Nanobody design against a bacterial molybdenum cofactor guanylyltransferase

The nanobody covers a patch of loops and helices on its target, a probable molybdenum cofactor guanylyltransferase from bacteria. The patch runs from an isoleucine-rich loop, across two tryptophans, to the leucines of the C-terminal tail, with lysines and arginines along the way. All structures here are computer models, and every effect on binding is calculated, not measured.

Target sequence: MRVSLQSLSRANNPSPQPSPLQEGERRNSCCKLTAVLLAGGESRRMGRDKATIIIRGKPLWEHQLEKLRTLEPEQLFVSARIDPSWRPGDVHFVADTAPSRGPLSGLAASIGRTTTSHLLALAVDMPWMSKTYLEFLCAQIESGCGVVPKIGDRAEPLAAIYPREANGDFRNVLTGADFSLQPLVRRLVDTEKLREISVTEEEQKLFWNVNELSDLTAL

Starting nanobody: QVQLQESGGGSVQAGGSLKLSCAASGRIFSDDVLGWFRQAPGQDREFVATIFGDDYPGYADSVKGRFTISRDNAKNTGYLQMNSLKPEDTAVYYCAAVIFPDWDTGESKEYWGQGTQVTVSS

Backbone model:
């Protein structure tokens, strides 16, 4: 039994605990969310758009967008070099700047267009990332501070939540000489704009990347 | 419960071809990962190929361009076509699957076959 539920007057309230939607609504009222599906880059390994892989009767891009929609974001973006033909009309296109600096360009462009307190990023090529884990990340954010999962000594910046306040940091990296995401994430953690969340061994499969399946040792 | 059974192994001269099959006794969905691994005597098991979705393969550098992984979801069977075989391809080949029964949570289960011997003589 949670003390927070007992602190509310229980005399006239329904006995069932609030649903997860009620708890999510309470957290959403404190922090506002934009979500971006990172679909940038070329189809390097396969000669086809990874977003169009069919899973359970639907393309991967549709599955990934459905996951993001369950978070009820105020803005929903697709970031890519070229506007994908599959992009739904109610999802805004955010172009990477040329020349592309890999995922940094998509993140920087998206956070620059973010009007909410936070931006949640999800790579299209992480099909095993679950709705439940994304909801868990959303529950961890606070004003001015996002969350980044960490496996061992590596951050997972393409399945993370960034505060709007990180916009300047992303822009500074784009004007510099080093476009690496790991050092940028480290700086955001050091300046308290990100908090690290340790990924458990059981959770590591959530972060599998379809291009990196050849690196799996547990399969 | 899923069981995997490899077949199609055997002996072949260098430059030859073999096709391995991996029949599954339980349901494997299109979003499950199928893979092939191999183990030569005295060596660690090494990755060969994976397939995800309807046609999204990945290969180890040592077999890229020579091996082709595929699957037939209607037959619940995976395949590994091995062309231009070399003596260093000699190993026991294992089929493996990672099944995701609950997509919303990302829970997974792993299954391995018993292996099939492939021998490539020079």
């Amino acid at each position: 039994m949670r003390v927070s539920l007992q602190s509310l007057s229980r005399a006239n309230n329904p006995s069932p605990q609030p649903s997860p939607l009620q708890e999510g609504e309470r957290r959403n009222s404190c922090c506002k969310l934009t979500a971006v599906l990172l679909a940038g880059g070329e189809s390097r390994r396969m000669g086809r758009d990874k977003a169009t892989i069919i899973i359970r009767g639907k393309p991967l891009w549709e599955h990934q967008l459905e996951k993001l929609r369950t978070l009820e974001p105020e803005q929903l973006f697709v970031s890519a070099r070229i506007d994908p033909s599959w992009r739904p009309g109610d999802v805004h296109f955010v172009a990477d700047t040329a020349p592309s600096r890999g995922p940094l360009s998509g993140l920087a462009a998206s956070i620059g267009r973010t009007t909410t307190s936070h931006l949640l990023a999800l790579a299209v090529d992480m099909p095993w990332m679950s709705k439940t884990y994304l909801e868990f990340l959303c529950a961890q954010i606070e004003s001015g501070c996002g969350v980044v999962p960490k496996i061992g000594d590596r951050a997972e910046p393409l399945a993370a939540i960034y505060p709007r306040e990180a916009n300047g940091d992303f822009r500074n990296v784009l004007t510099g000489a080093d476009f690496s995401l790991q050092p940028l994430v480290r700086r955001l953690v050091d300046t308290e704009k990100l908090r690290e969340i340790s990924v458990t061994e059981e959770e590591q499969k959530l972060f599998w990347n379809v291009n990196e399946l050849s690196d799996l040792t547990a399969l | 419960q899923v069981q995997l059974q490899e077949s199609g192994g055997g002996s072949v001269q260098a430059g030859g071809s073999l096709k391995l099959s991996c029949a599954a006794s339980g349901r494997i969905f299109s979003d499950d990962v199928l893979g092939w691994f191999r183990q030569a005597p005295g060596q660690d098991r090494e990755f060969v190929a994976t397939i995800f979705g309807d046609d999204y393969p990945g290969y180890a550098d040592s077999v890229k361009g020579r091996f082709t992984i595929s699957r037939d979801n209607a037959k619940n069977t995976g395949y590994l076509q091995m062309n231009s075989l070399k003596p260093e391809d000699t190993a026991v080949y294992y089929c493996a699957a990672v099944i995701f029964p609950d997509w919303d949570t990302g829970e997974s289960k792993e299954y391995w076959g018993q292996g099939t011997q492939v021998t490539v003589s020079s």

Residues are numbered sequentially along each chain, not by an antibody scheme. Every change is in the binder, and each variant is built on and compared with the reference, the best design up to that point.

1. G58L puts a leucine in CDR2, where the glycine has no steady contact with the target. The change seems not to matter for predicted binding, and the reference stays. L58 lies against the target's R45 and N211. Elsewhere, the binder's own R45 reaches target T217 and its V98 reaches target L216. There is evidently room for the side chain, but these added contacts bring no net gain in this design.

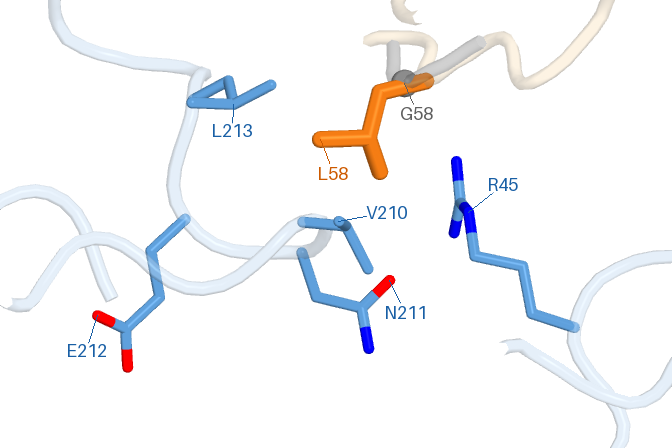
G58L with target R45, N211 and L213, showing the old side chain in gray, the new one in orange and target residues in blue. Throughout, dashed lines are the polar contacts of just the one model drawn; the text counts only contacts that most of the models share.

2. T50N+Y56E+A96G+D104G spans CDR2 and CDR3. In CDR2, T50 rests on target L213, while Y56 lies against target M46, I53 and V210 and hydrogen-bonds to N211. In CDR3, A96 grazes target L219 and D104 hydrogen-bonds to the backbone of target T132. Computed binding deteriorates sharply versus the reference, and the variant is dropped. It has no reliable docked position. Trading the tyrosine ring for a charge beside hydrophobic residues is a plausible cause, as is loosening CDR3 with two glycines, but the four changes cannot be separated.

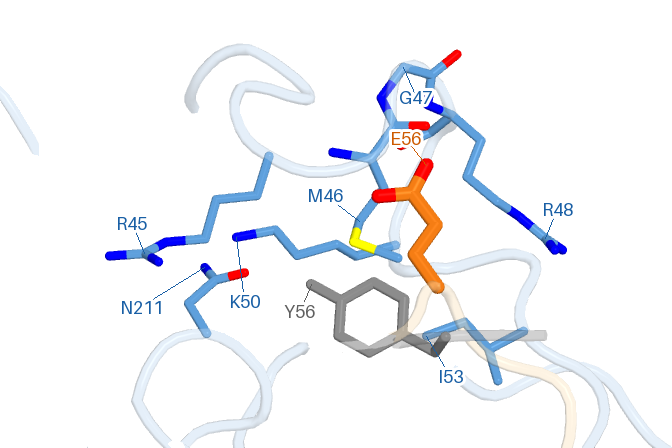
Y56E near target M46, I53 and N211, with the variant laid onto the reference's pose.

3. G53F replaces a CDR2 glycine that only brushes target I53 and I54. Swapping in phenylalanine is expected to make the nanobody a weaker binder, so it is not kept. The model no longer places the binder with confidence. A ring would suit isoleucines chemically, but it may be too bulky where the two loops run so close together.

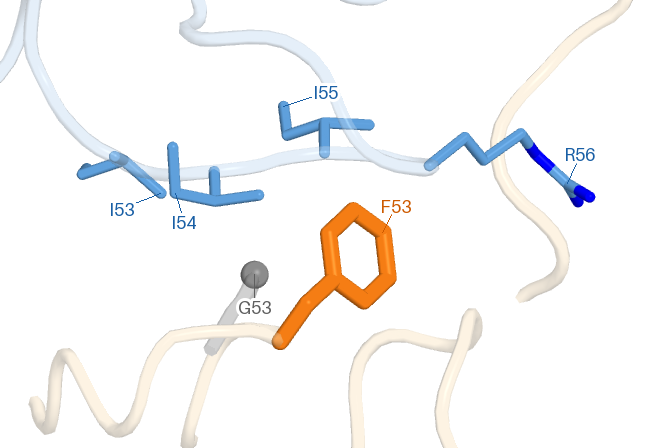
G53F beside target I53, I54, I55 and R56.

4. V98F+F100L+P101L+E110D reworks CDR3. V98 touches target K205, W208 and L219, and F100 sits on target W128 with a backbone hydrogen bond to R56. P101 has no lasting contact, and E110 forms a salt bridge with target K205. This variant performs better than the reference in the prediction and replaces it, carrying all four changes forward. F98 lies on target W208, L100 stays on W128, D110 keeps the salt bridge, and L101 makes no steady contact. Binder V33, F52 and W103 leave target W128 as S108 arrives there. Binder W103 also reaches target K67, and the backbone of P57 bonds to target R45. Better packing around the two target tryptophans may explain the gain, though no single change can be credited.

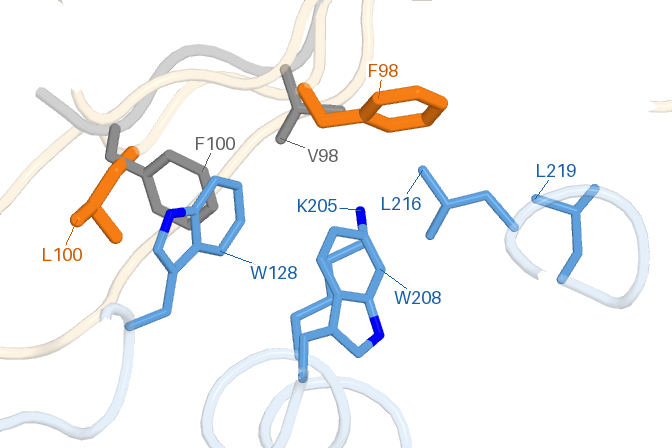
V98F and F100L among target W128, K205, W208, L216 and L219.

5. G106T adds a small branched side chain to CDR3, at a glycine in light contact with target W128, S130 and L206. Predicted affinity stands far below that of the reference, which is retained. No dependable pose emerges. The glycine probably lets the loop fit closely against the target, or take a backbone shape that threonine resists.

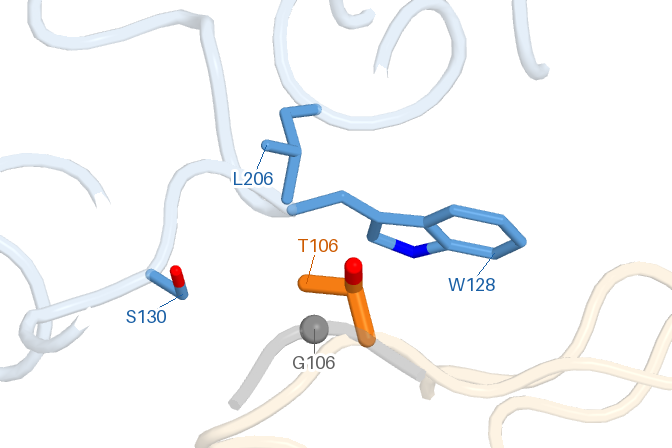
G106T next to target W128, S130 and L206.

6. G106Q puts a longer, more flexible polar side chain at the same glycine, beside target W128, S130 and L206. It seems to hurt modelled binding badly and is discarded. Again the binder cannot be placed reliably. Since threonine and glutamine fare alike, the likely problem is the added bulk or the loss of glycine's backbone freedom, more than one particular shape.

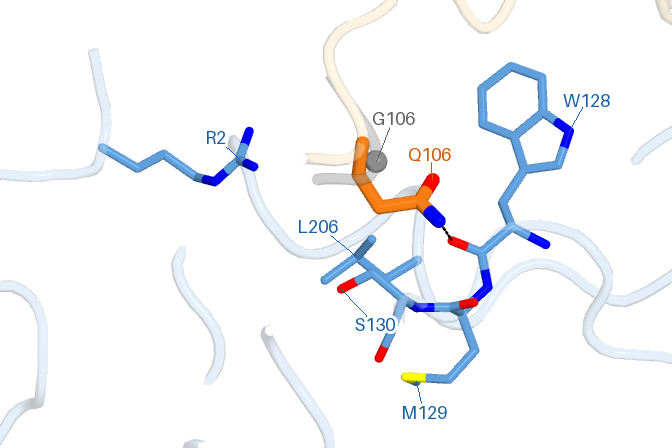
G106Q with target W128, M129, S130 and L206.

7. F29W enlarges a CDR1 ring that lies against target R56. Computed binding holds steady, and the reference is unchanged. W29 rests on the same arginine, while the backbone bond from binder P57 to target R45 disappears. Either ring can cover an arginine side chain, and the larger one finds no further partner.

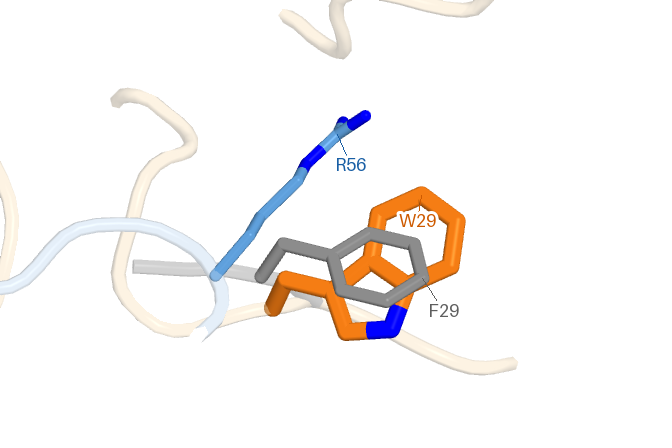
F29W against target R56.

8. D54E+I99S+W103Q+T105N makes one change in CDR2 and three in CDR3. D54 and I99 skim target I54 and W128, respectively. W103 presses on target I55, H63 and K67, and T105 has a backbone hydrogen bond to target S130. Swapping in this set is predicted to leave a much weaker binder, and it is set aside. The model finds no convincing pose. Losing the broad tryptophan ring is a reasonable suspect, but any of the four changes could contribute.

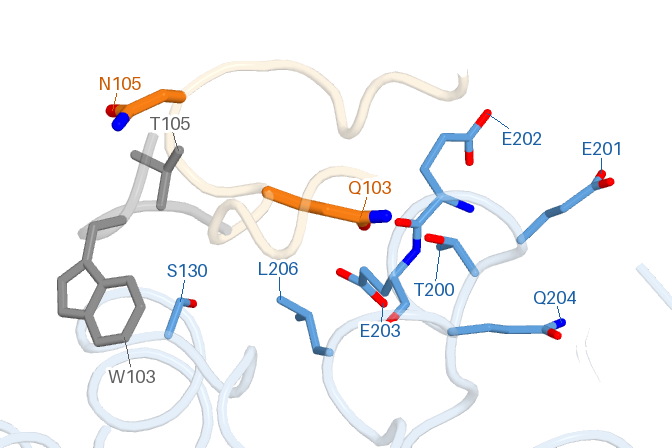
W103Q and T105N, with the variant laid onto the reference's pose and target S130, E203 and L206 among the residues drawn.

9. G53V returns to the CDR2 glycine, which in this reference lightly touches target I53, I54 and I55. The variant performs on par with the reference in the model and is not adopted. V53 nestles against target I53, and binder D32 and D55 gain salt bridges to target R56 and R48, respectively. Binder Y56 loses target K50, and P57 loses its bond to target R45. The gains and losses may cancel. The site appears to tolerate valine better than phenylalanine, although the two are tested on different references.

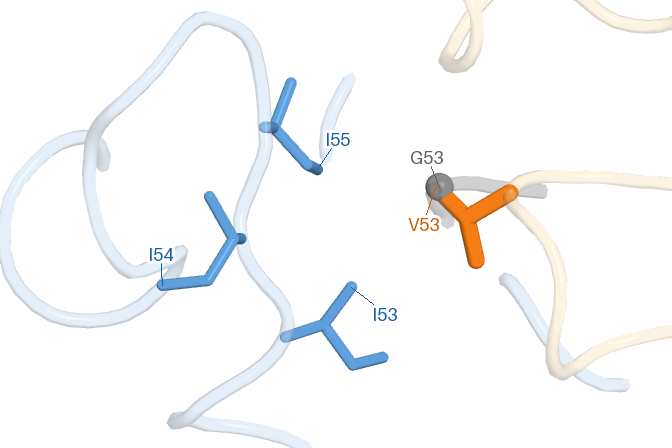
G53V alongside target I53, I54 and I55.

10. S108E lengthens and charges a CDR3 serine that sits on target W128. Expected affinity stands far below that of the reference, so the serine stays. The variant has no trustworthy pose. Target K205 is nearby, but it already pairs with binder D110, and a second carboxylate crowded against the tryptophan probably costs more than it can recover.

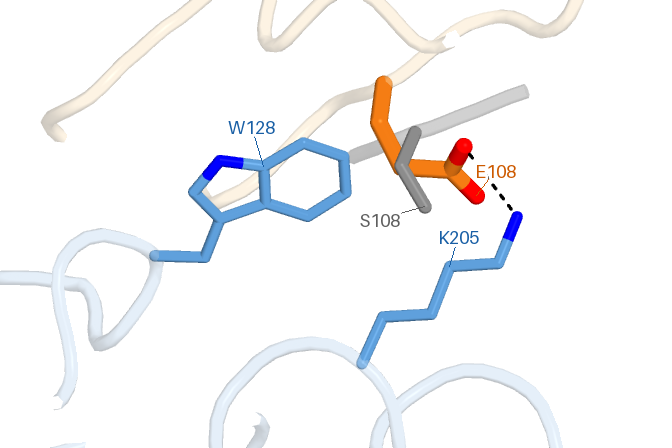
S108E near target W128 and K205.

11. G53L+P57W+W103E+G106S makes two changes each in CDR2 and CDR3. G53 brushes the target's three isoleucines, and the backbone of P57 bonds to target R45. W103 covers target I55, H63 and K67, while G106 skims target W128, S130 and L206. The combination seems to hurt predicted binding and is not kept. The binder docks in a shifted pose, with L53 on target I53 and W57 retaining the backbone bond. E103 hydrogen-bonds to target H63 and touches K67 but misses I55, and S106 bonds to the backbone of target W128. Binder Y56 loses target K50, and T105 loses target S130. The new polar contacts may not repay the lost packing, though the blame cannot be assigned. Serine at 106 is at least compatible with docking in this combination.

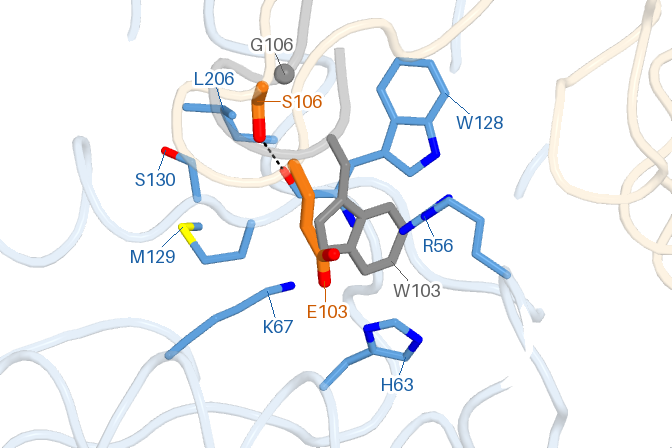
W103E and G106S with target H63, K67, W128 and S130.

12. D32S removes a negative charge from CDR1, at a residue with no steady target contact. Computed binding improves over the reference, and this variant takes its place. S32 only grazes target W128. Binder V33 now reaches target L216 and D54 forms a backbone-to-backbone hydrogen bond with target I54, while P57 gives up its bond to target R45. The benefit is probably indirect: a small neutral residue near the tryptophan may let the neighboring loops settle closer.

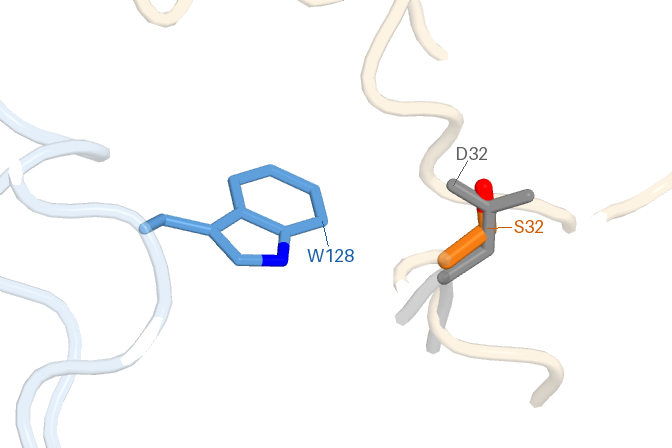
D32S near target W128.

13. G58L is now made on a reference that carries D32S and the four CDR3 changes, where the glycine lightly touches target R45 and L213. Swapping in leucine is predicted to give a much stronger binder, which becomes the reference. L58 rests on target N211, and the binder's framework residue F37 gains contacts with target L213 and L219. The leucine may help seat the framework against the target's tail. Because the same change is neutral in variant 1, its value appears to depend on the changes adopted since.

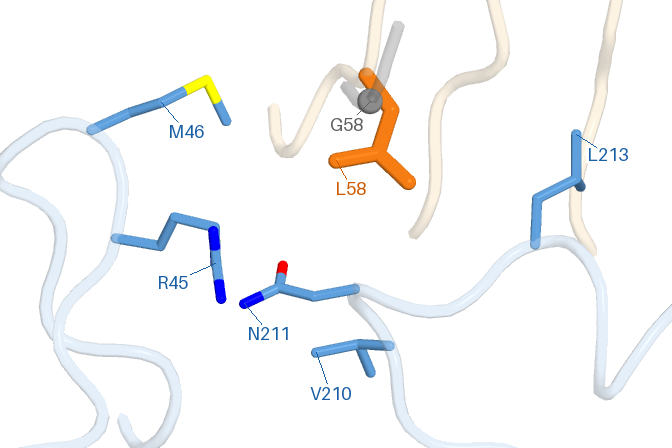
G58L with target R45, V210, N211 and L213.

14. F29L removes the CDR1 ring that lies on target R56. The variant performs about as well as the reference in the prediction, and the reference stays. L29 has no steady contact, but binder W103 now touches target R56 and may make up for it. Together with F29W, this suggests that position 29 is permissive.

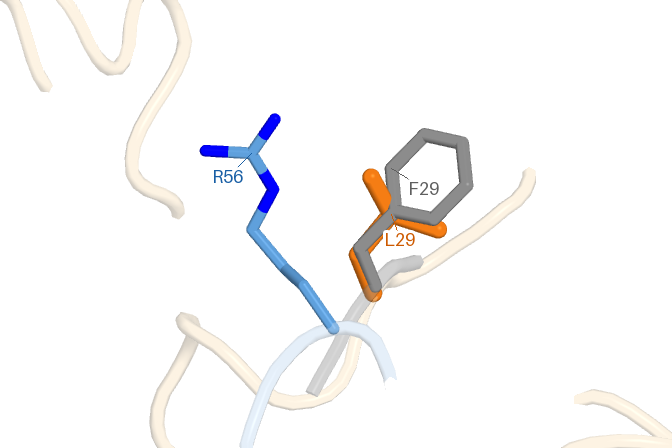
F29L near target R56.

15. P57T replaces a CDR2 proline that has no steady target contact in this reference. Predicted affinity stands far below that of the reference, and the proline is retained. T57 makes no steady contact either. Binder F47 gains target S214 and W103 gains target R56, but F29, S30 and D31 lose their packing, hydrogen bond and salt bridge to that arginine. Local contacts do not explain the loss. The proline may hold CDR2 in a shape that keeps CDR1 aligned with the target.

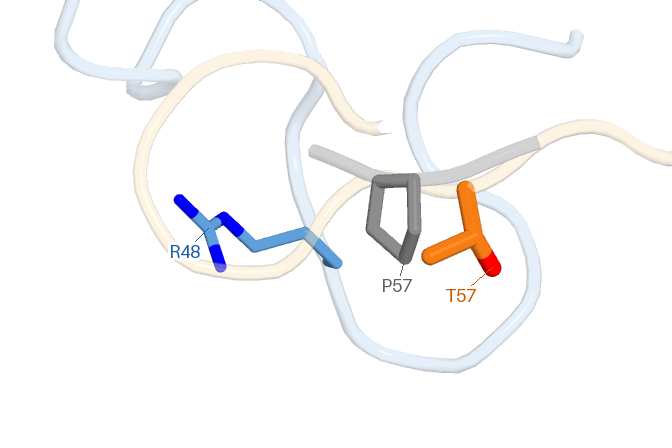
P57T with target R48.

The best design overall is variant 13, which carries D32S+G58L+V98F+F100L+P101L+E110D. Its interface is modelled with confidence, and it is predicted to bind far better than the starting nanobody.

Final sequence: QVQLQESGGGSVQAGGSLKLSCAASGRIFSDSVLGWFRQAPGQDREFVATIFGDDYPLYADSVKGRFTISRDNAKNTGYLQMNSLKPEDTAVYYCAAFILLDWDTGESKDYWGQGTQVTVSS

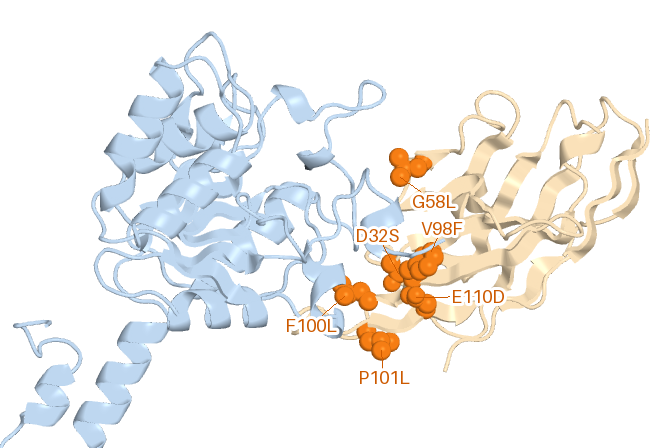
The whole final complex, with the target in pale blue, the binder in pale orange and the side chains that differ from the start as orange spheres.

The predictions favor a binder that covers this target's hydrophobic patches with aromatic and aliphatic side chains. Binder F52 and Y56 cover target I53 and V210, W103 spans target I55, H63 and K67, and L100 and S108 lie on target W128. Binder V33, F37, F47, F98 and W112 share the tail from target L213 to L219. Acidic residues pair with the target's basic ones, binder D31 with R56 and binder D110 with K205, while binder D54, D104 and T105 add backbone hydrogen bonds. Several of these roles rest on modelled contacts and are not tested by single changes.

Single changes favor serine over aspartate at binder position 32, proline over threonine at 57, and leucine at 58 once the other adopted changes are present. Position 29 accepts phenylalanine, tryptophan or leucine, and 53 accepts glycine or valine. The predictions argue against phenylalanine at 53, threonine or glutamine in place of G106, and glutamate at 108. Polar replacements for Y56 or W103 also look risky, although that evidence comes only from combined changes.